# Side-chain replacements in a nanobody designed against a pterin pyrophosphokinase

A binder to this site must cover aliphatic and aromatic side chains without leaving the charged groups beside them buried and unpaired. The surface, formed from helices, strands and loops, belongs to 2-amino-4-hydroxy-6-hydroxymethyldihydropteridine pyrophosphokinase from Nitrospinota. All structures and binding outcomes described here are computed predictions, not measurements.

Target sequence: MSGHSVYIGIGSNVGNKIDNCIKGIDEIGKIKGSKIIFVSSFYKTEPISNINQDWFINCVVKIETDLTPYFLLSDLQDIEKRLGRKRHIKNGPRTIDLDILLYDNLIVNEDRLKIPHPEIHKRRFVLEPLAEIDENLIHPIIKKSISLLLNKVGKEQKVEPLWNWIKPDILLLKVQ

Starting nanobody (VHH) sequence: EVQLVESGGGLVQAGGSLRLSCVASGISSSLRAAAWYRQPPGNERDWVATILLRLTKYADSVKGRFTVSRDNAKNTLYLQMNSLEPEDTATYYCWDLAYDIWGQGTLVTVSS

Numbering is sequential along each chain and follows no antibody scheme. Each variant is made from, and compared with, the parent sequence, meaning the best design so far.

In the starting model, binder Arg32 (CDR1) and Leu52 and Leu53 (CDR2) gather around target Ile22, with Leu53 also reaching target Asp26. Binder Trp95 and Leu97 (CDR3) rest on target Ile166, and framework Trp47 on target Pro168. Binder Ala98 meets target Asn16 and Asp19.

## W95E

Binder Trp95 in CDR3 lies against target Ile166. The binding prediction for W95E is essentially no change, so the parent sequence stays. Glu95 finds no lasting partner, the nanobody shifts, and its Trp47 leaves target Pro168. These tryptophan contacts therefore seem dispensable in the starting pose.

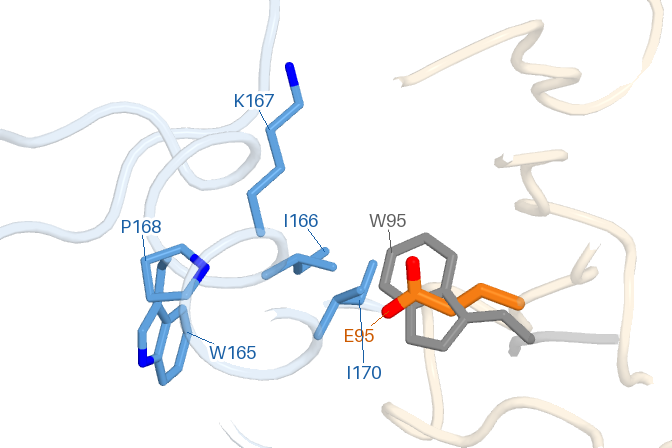
W95E is shown with target Trp165, Ile166 and Pro168, the old side chain in gray, the new one in orange and target residues in blue. These views use one predicted model apiece and draw its polar contacts as dashes; only those that persist from model to model count as bonds in the text.

## T50N

Binder Thr50 in CDR2 only grazes target Pro168. T50N is of interest because it is predicted to improve binding, and it enters the parent sequence. The pose adjusts, and Asn50 settles against target Trp163 and Trp165. Either this packing or the removal of a β-branched side chain could underlie the gain.

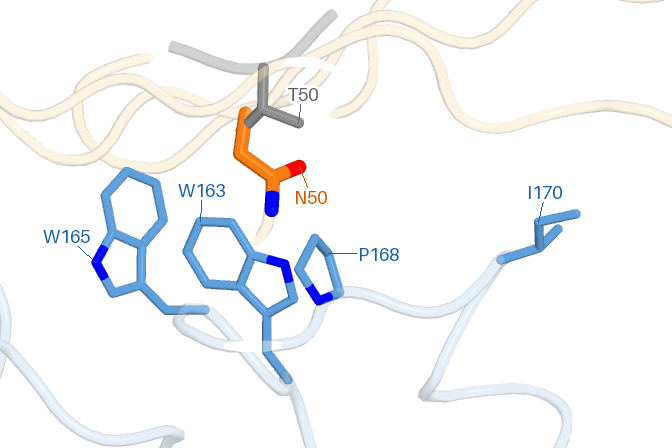
T50N is shown with target Trp163, Trp165, Pro168 and Ile170.

## D100E

Binder Asp100 in CDR3 rests on target Leu173. The computed change in binding for D100E is negligible, and it is not retained. In a shifted pose, the longer Glu100 only brushes target Ile18 and Lys44, suggesting that the original contact contributes little.

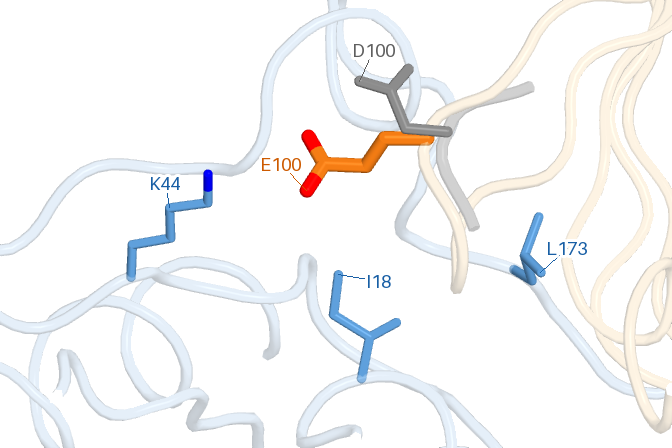
D100E is shown with target Ile18, Lys44 and Leu173.

## N50G

Binder Asn50 contacts target Trp163 and Trp165. If we introduce N50G, predicted binding holds steady, and Asn50 remains. Gly50 has only a faint contact with target Leu173. As the pose moves, binder Leu52 and Leu55 trade target Trp165 for Leu173, and Leu55 also reaches target Lys174. These contacts may compensate, or the earlier gain may owe more to losing threonine than to acquiring asparagine.

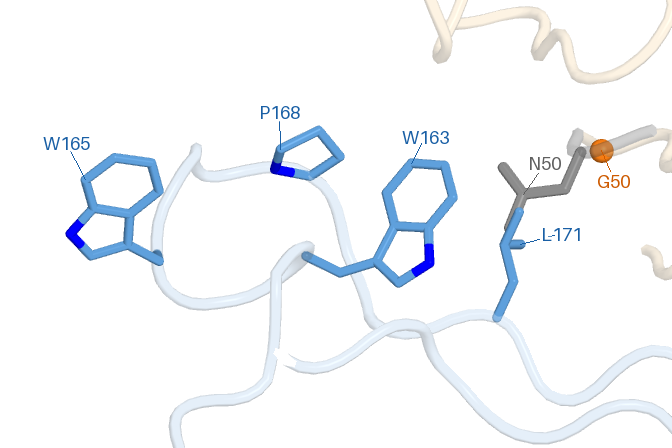
N50G is shown with target Trp163, Trp165, Pro168 and Leu171.

## I51Y

Binder Ile51 in CDR2 is in marginal contact with target Trp163 and Trp165. The binding prediction for I51Y is no appreciable change, and the parent sequence stands. Tyr51 engages them just as little, so its added bulk probably lies outside the interface.

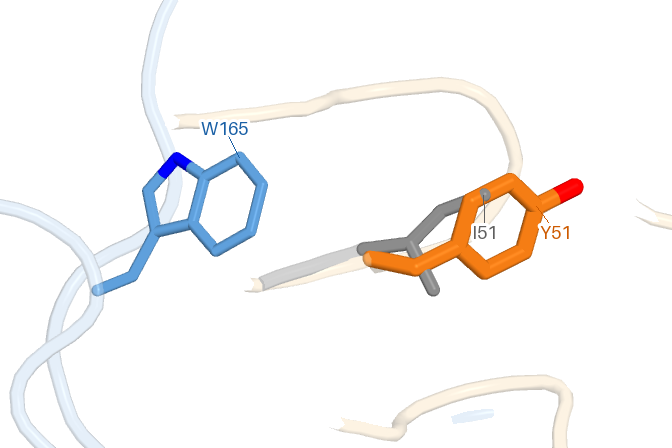
I51Y is shown with target Trp165.

## A98G

Binder Ala98 in CDR3 forms a backbone hydrogen bond to target Asn16 and sits against target Asp19. A98G merits attention because it is predicted to impair binding, and it is set aside. Gly98 merely skims target Asn16, Ile18 and Ile22. In the altered pose, binder Asn50 loses target Trp163, and binder Leu52 and Leu55 lose target Trp165, although Leu55 gains target Leu173. Removing the methyl group plausibly costs packing and loosens the loop.

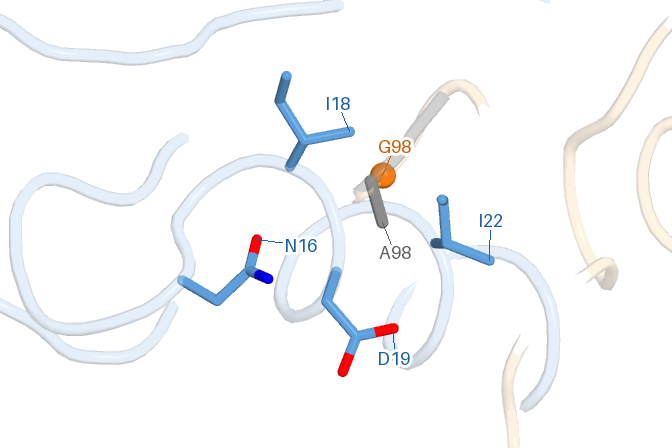
A98G is shown with target Asn16, Ile18, Asp19 and Ile22.

## L53K, Y99T and D100V

Binder Leu53 in CDR2 lies against target Ile25 and Asp26. In CDR3, Tyr99 grazes target Asn16 and Asp19, and Asp100 contacts target Leu173. The computed change in binding for L53K, Y99T and D100V together is a large decrease, and none is kept. The variant cannot be placed reliably, so its contacts are unknown. Trading a packed leucine for a charged residue may be costly, but that replacement is not isolated.

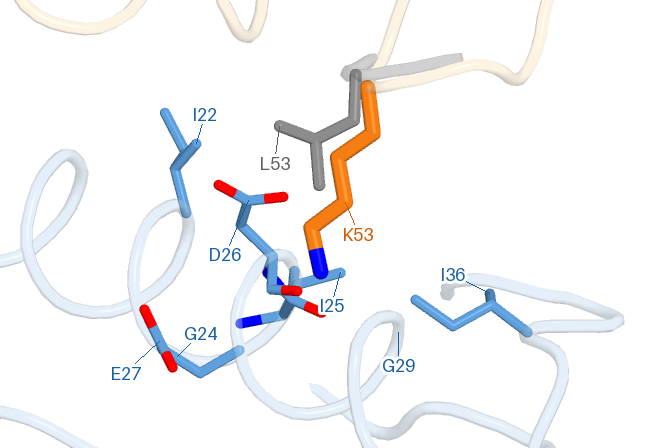
L53K is shown with target Ile22, Ile25 and Asp26, with the variant laid onto the pose of the parent sequence.

## S29T, N50F and A98V

Binder Ser29 in CDR1 hydrogen-bonds to target Asp19, binder Asn50 meets target Trp163 and Trp165, and binder Ala98 engages target Asn16 and Asp19. If we introduce S29T, N50F and A98V, we see looser predicted binding, so the parent sequence is unchanged.

Thr29 has no persistent partner, Phe50 keeps only target Trp163, and Val98 keeps target Asp19 but loses the hydrogen bond. The pose shifts, drawing binder Leu52 and Leu55 off target Trp165 and binder Leu97 off target Phe42. Added bulk may unseat the loops, though no single replacement can be blamed.

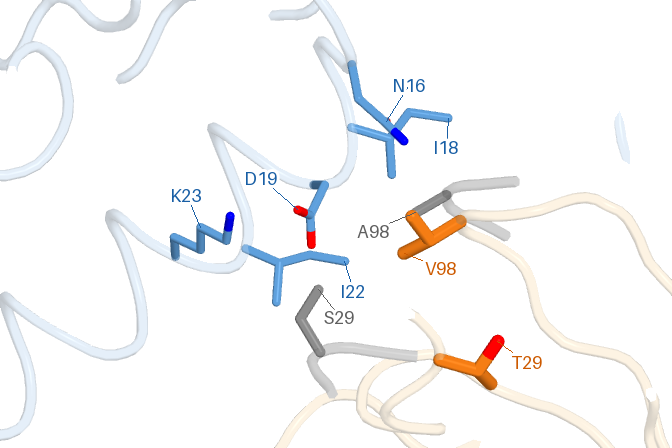
A98V and S29T are shown with target Asn16, Asp19, Ile22 and Lys23.

## A33S, Y99N and D100Y

Binder Ala33 in CDR1 nestles against target Ile22 and Trp163. Binder Tyr99 lightly touches target Asn16 and Asp19, and binder Asp100 meets target Leu173. The binding prediction for A33S, Y99N and D100Y is a large loss, and the set is dropped. No dependable pose emerges to explain it. A hydroxyl in the nonpolar surroundings of position 33 is one possible cause, and a reshaped CDR3 is another.

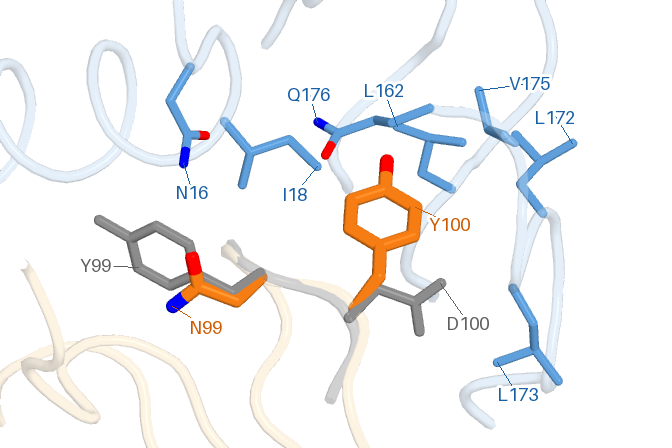
D100Y and Y99N are shown with target Asn16, Ile18, Leu162 and Leu173.

## R54T, K57S and L97F

In CDR2, binder Arg54 has no stable target contact, while Lys57 hydrogen-bonds to the backbone of target Ile166 and lies along target Ile166 and Pro168. In CDR3, Leu97 contacts target Ile18, Phe42 and Trp163. The combination of R54T, K57S and L97F is of interest because it improves modelled binding, and all three join the parent sequence.

Thr54 remains unengaged, and Ser57 only brushes target Ile170. Phe97 keeps the partners of leucine and adds target Leu162. With a shift in pose, binder Leu52 reaches target Phe42 and binder Ala98 reaches target Ile18. Fuller coverage of this hydrophobic patch by the ring is a likely contribution, although the CDR2 replacements may share in the gain.

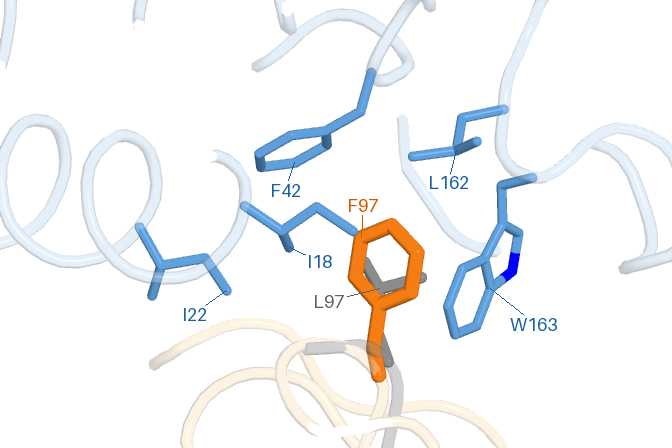
L97F is shown with target Ile18, Phe42, Leu162 and Trp163.

## N50R

Binder Asn50 now rests on target Trp163. The computed change in binding for N50R is essentially none, and asparagine stays. Arg50 keeps that contact, while binder Leu52 loses target Phe42. Because glycine and arginine are both tolerated, the amide itself appears unnecessary.

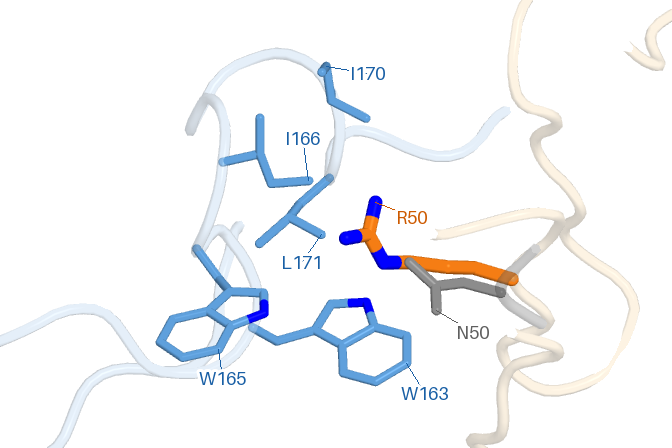
N50R is shown with target Trp163, Trp165 and Ile166.

## S29Y

Binder Ser29 now makes only glancing contact with target Asp19 and Lys23. With S29Y introduced, predicted binding stays about level, and the replacement is not adopted. Tyr29 lies along target Lys23 and hydrogen-bonds to target Asp26. The cost of removing water from these polar groups may cancel the value of the new contacts.

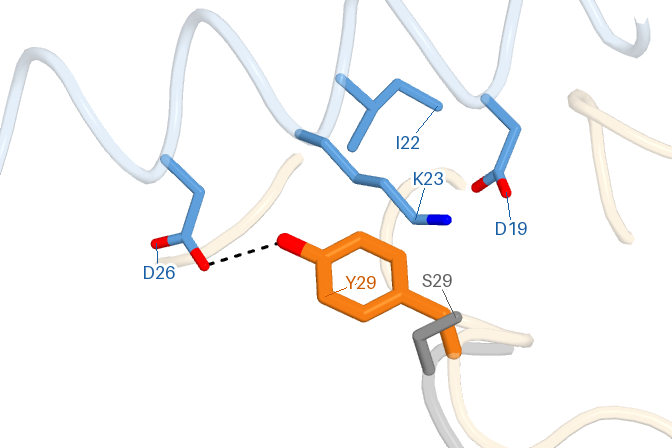
S29Y is shown with target Asp19, Ile22, Lys23 and Asp26.

## R32D, L55F and A98T

Binder Arg32 covers target Ile22 and forms a salt bridge with target Asp26. Binder Leu55 in CDR2 grazes target Val39, and binder Ala98 hydrogen-bonds to target Asn16 while touching target Ile18 and Asp19. The binding prediction for R32D, L55F and A98T is a large loss, and none is carried forward.

Asp32 gives up the salt bridge and places a negative charge near target Asp19. Phe55 meets target Ile36 and Trp165, and Thr98 retains the packing of alanine without its hydrogen bond. Charge repulsion is a plausible cause, but it cannot be separated from the other changes.

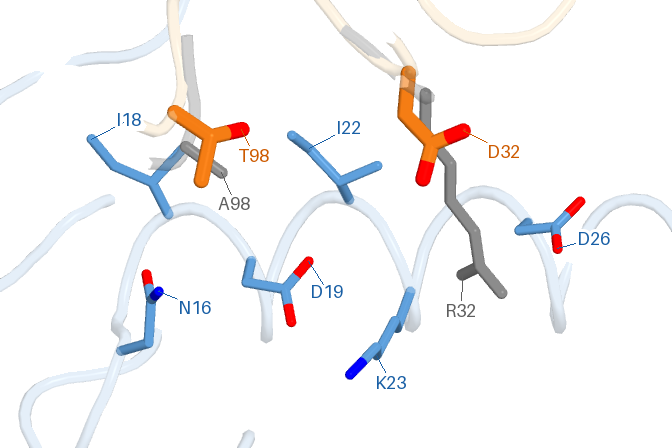
A98T and R32D are shown with target Asn16, Asp19, Ile22 and Asp26.

## A33L

Binder Ala33 sits against target Ile22. A33L deserves a look because it is predicted to impair binding severely, and alanine is kept. Leu33 reaches target Ile22, Phe42, Trp163 and Trp165, but binder Leu52 loses target Phe42 and binder Ala98 loses target Ile18. The larger side chain probably crowds the interface, gaining contacts at the expense of its neighbors.

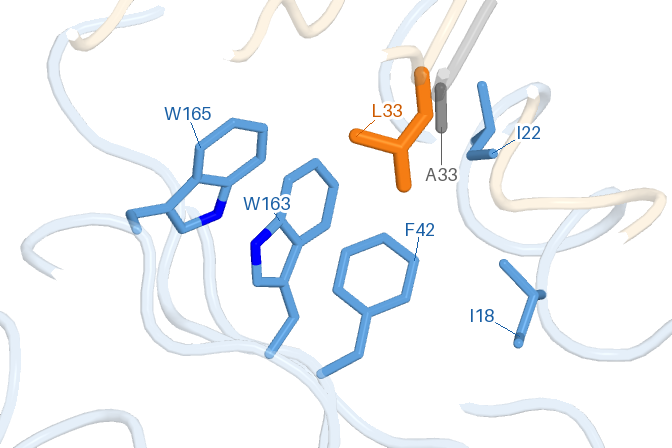
A33L is shown with target Ile22, Phe42, Trp163 and Trp165.

## A98S

Binder Ala98 touches target Ile18 and Asp19 and has its backbone hydrogen bond to target Asn16. The computed change in binding for A98S is negligible, and the parent sequence stands. Ser98 retains only the contact with target Asp19. Given the loss with glycine, a small side chain here may matter more than the hydrogen bond.

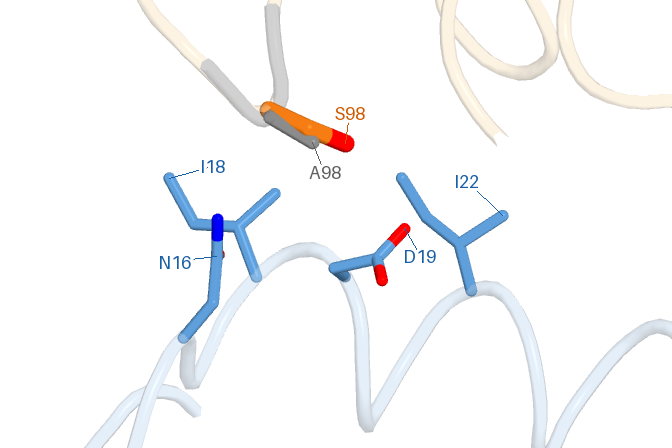
A98S is shown with target Asn16, Ile18, Asp19 and Ile22.

## F97Y

Binder Phe97 lies among target Ile18, Phe42, Leu162 and Trp163. If we introduce F97Y, modelled binding is looser, so phenylalanine remains. Tyr97 loses target Leu162 while keeping the other partners, and binder Leu52 and Ala98 part from target Phe42 and Ile18, respectively. The added hydroxyl is probably ill suited to this nonpolar patch.

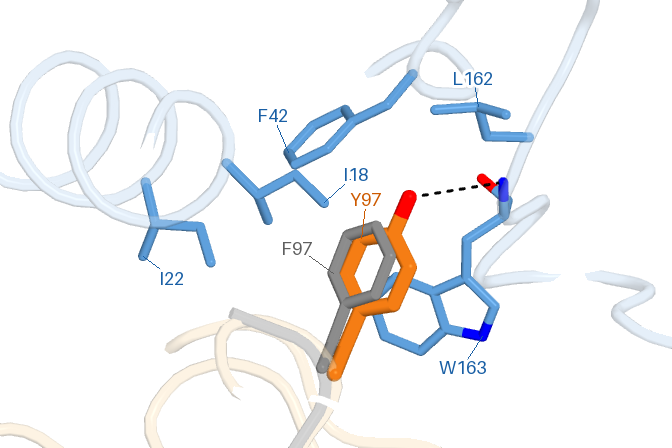
F97Y is shown with target Ile18, Phe42, Leu162 and Trp163.

## S29F

Binder Ser29 still scarcely reaches target Asp19 and Lys23. The binding prediction for S29F is a gain, and it enters the parent sequence. Phe29 lies against target Ile22 and Lys23, and binder Ser57 gains contact with target Trp165. Unlike tyrosine, phenylalanine has no hydroxyl to satisfy, which may free the ring to settle on the nonpolar part of the helix.

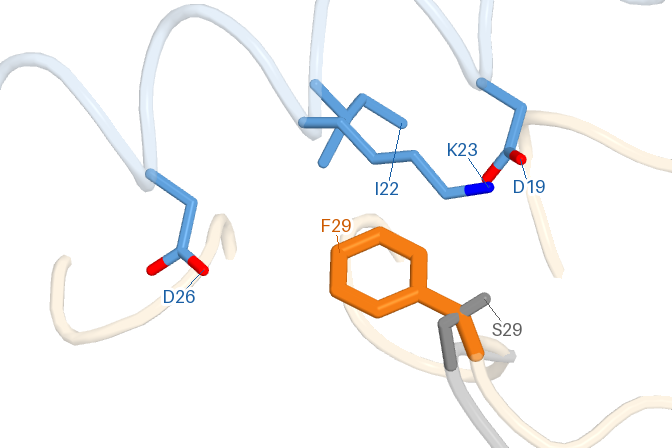
S29F is shown with target Asp19, Ile22, Lys23 and Asp26.

## The design carrying S29F, T50N, R54T, K57S and L97F

The best design overall has this sequence: EVQLVESGGGLVQAGGSLRLSCVASGISFSLRAAAWYRQPPGNERDWVANILLTLTSYADSVKGRFTVSRDNAKNTLYLQMNSLEPEDTATYYCWDFAYDIWGQGTLVTVSS

It is predicted to bind far better than the starting nanobody, and its interface is modelled with confidence.

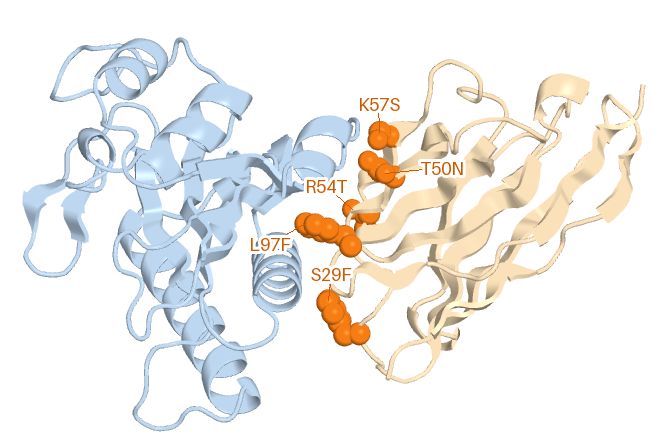
The whole complex is shown with the target in pale blue, the binder in pale orange and side chains that differ from the start as orange spheres.

The predictions favor nonpolar coverage of two adjoining target surfaces. On the helix, binder Phe29 covers target Ile22 and Lys23, and binder Leu53 covers target Ile22, Ile25 and Asp26. Beside it, binder Phe97 fits among target Ile18, Phe42, Leu162 and Trp163, while binder Leu52 and Leu55 extend the packing across target Val39 and Trp165. Along the target loop, binder Asn50 and Ser57 hydrogen-bond to the backbone from target Asn164 to Ile166, and framework Trp47 rests on target Lys167 and Pro168.

In the binder, the predictions favor phenylalanine over tyrosine at positions 29 and 97, alanine at 33, and alanine or serine at 98. Position 50 is more permissive, with asparagine preferred to threonine and glycine or arginine tolerated. They disfavor bulk at 33, glycine at 98 and a ring hydroxyl at 97. Less certainly, because the evidence comes from combined replacements, they also disfavor an acid at 32, lysine at 53, β-branching at 98 and changing 99 and 100 together.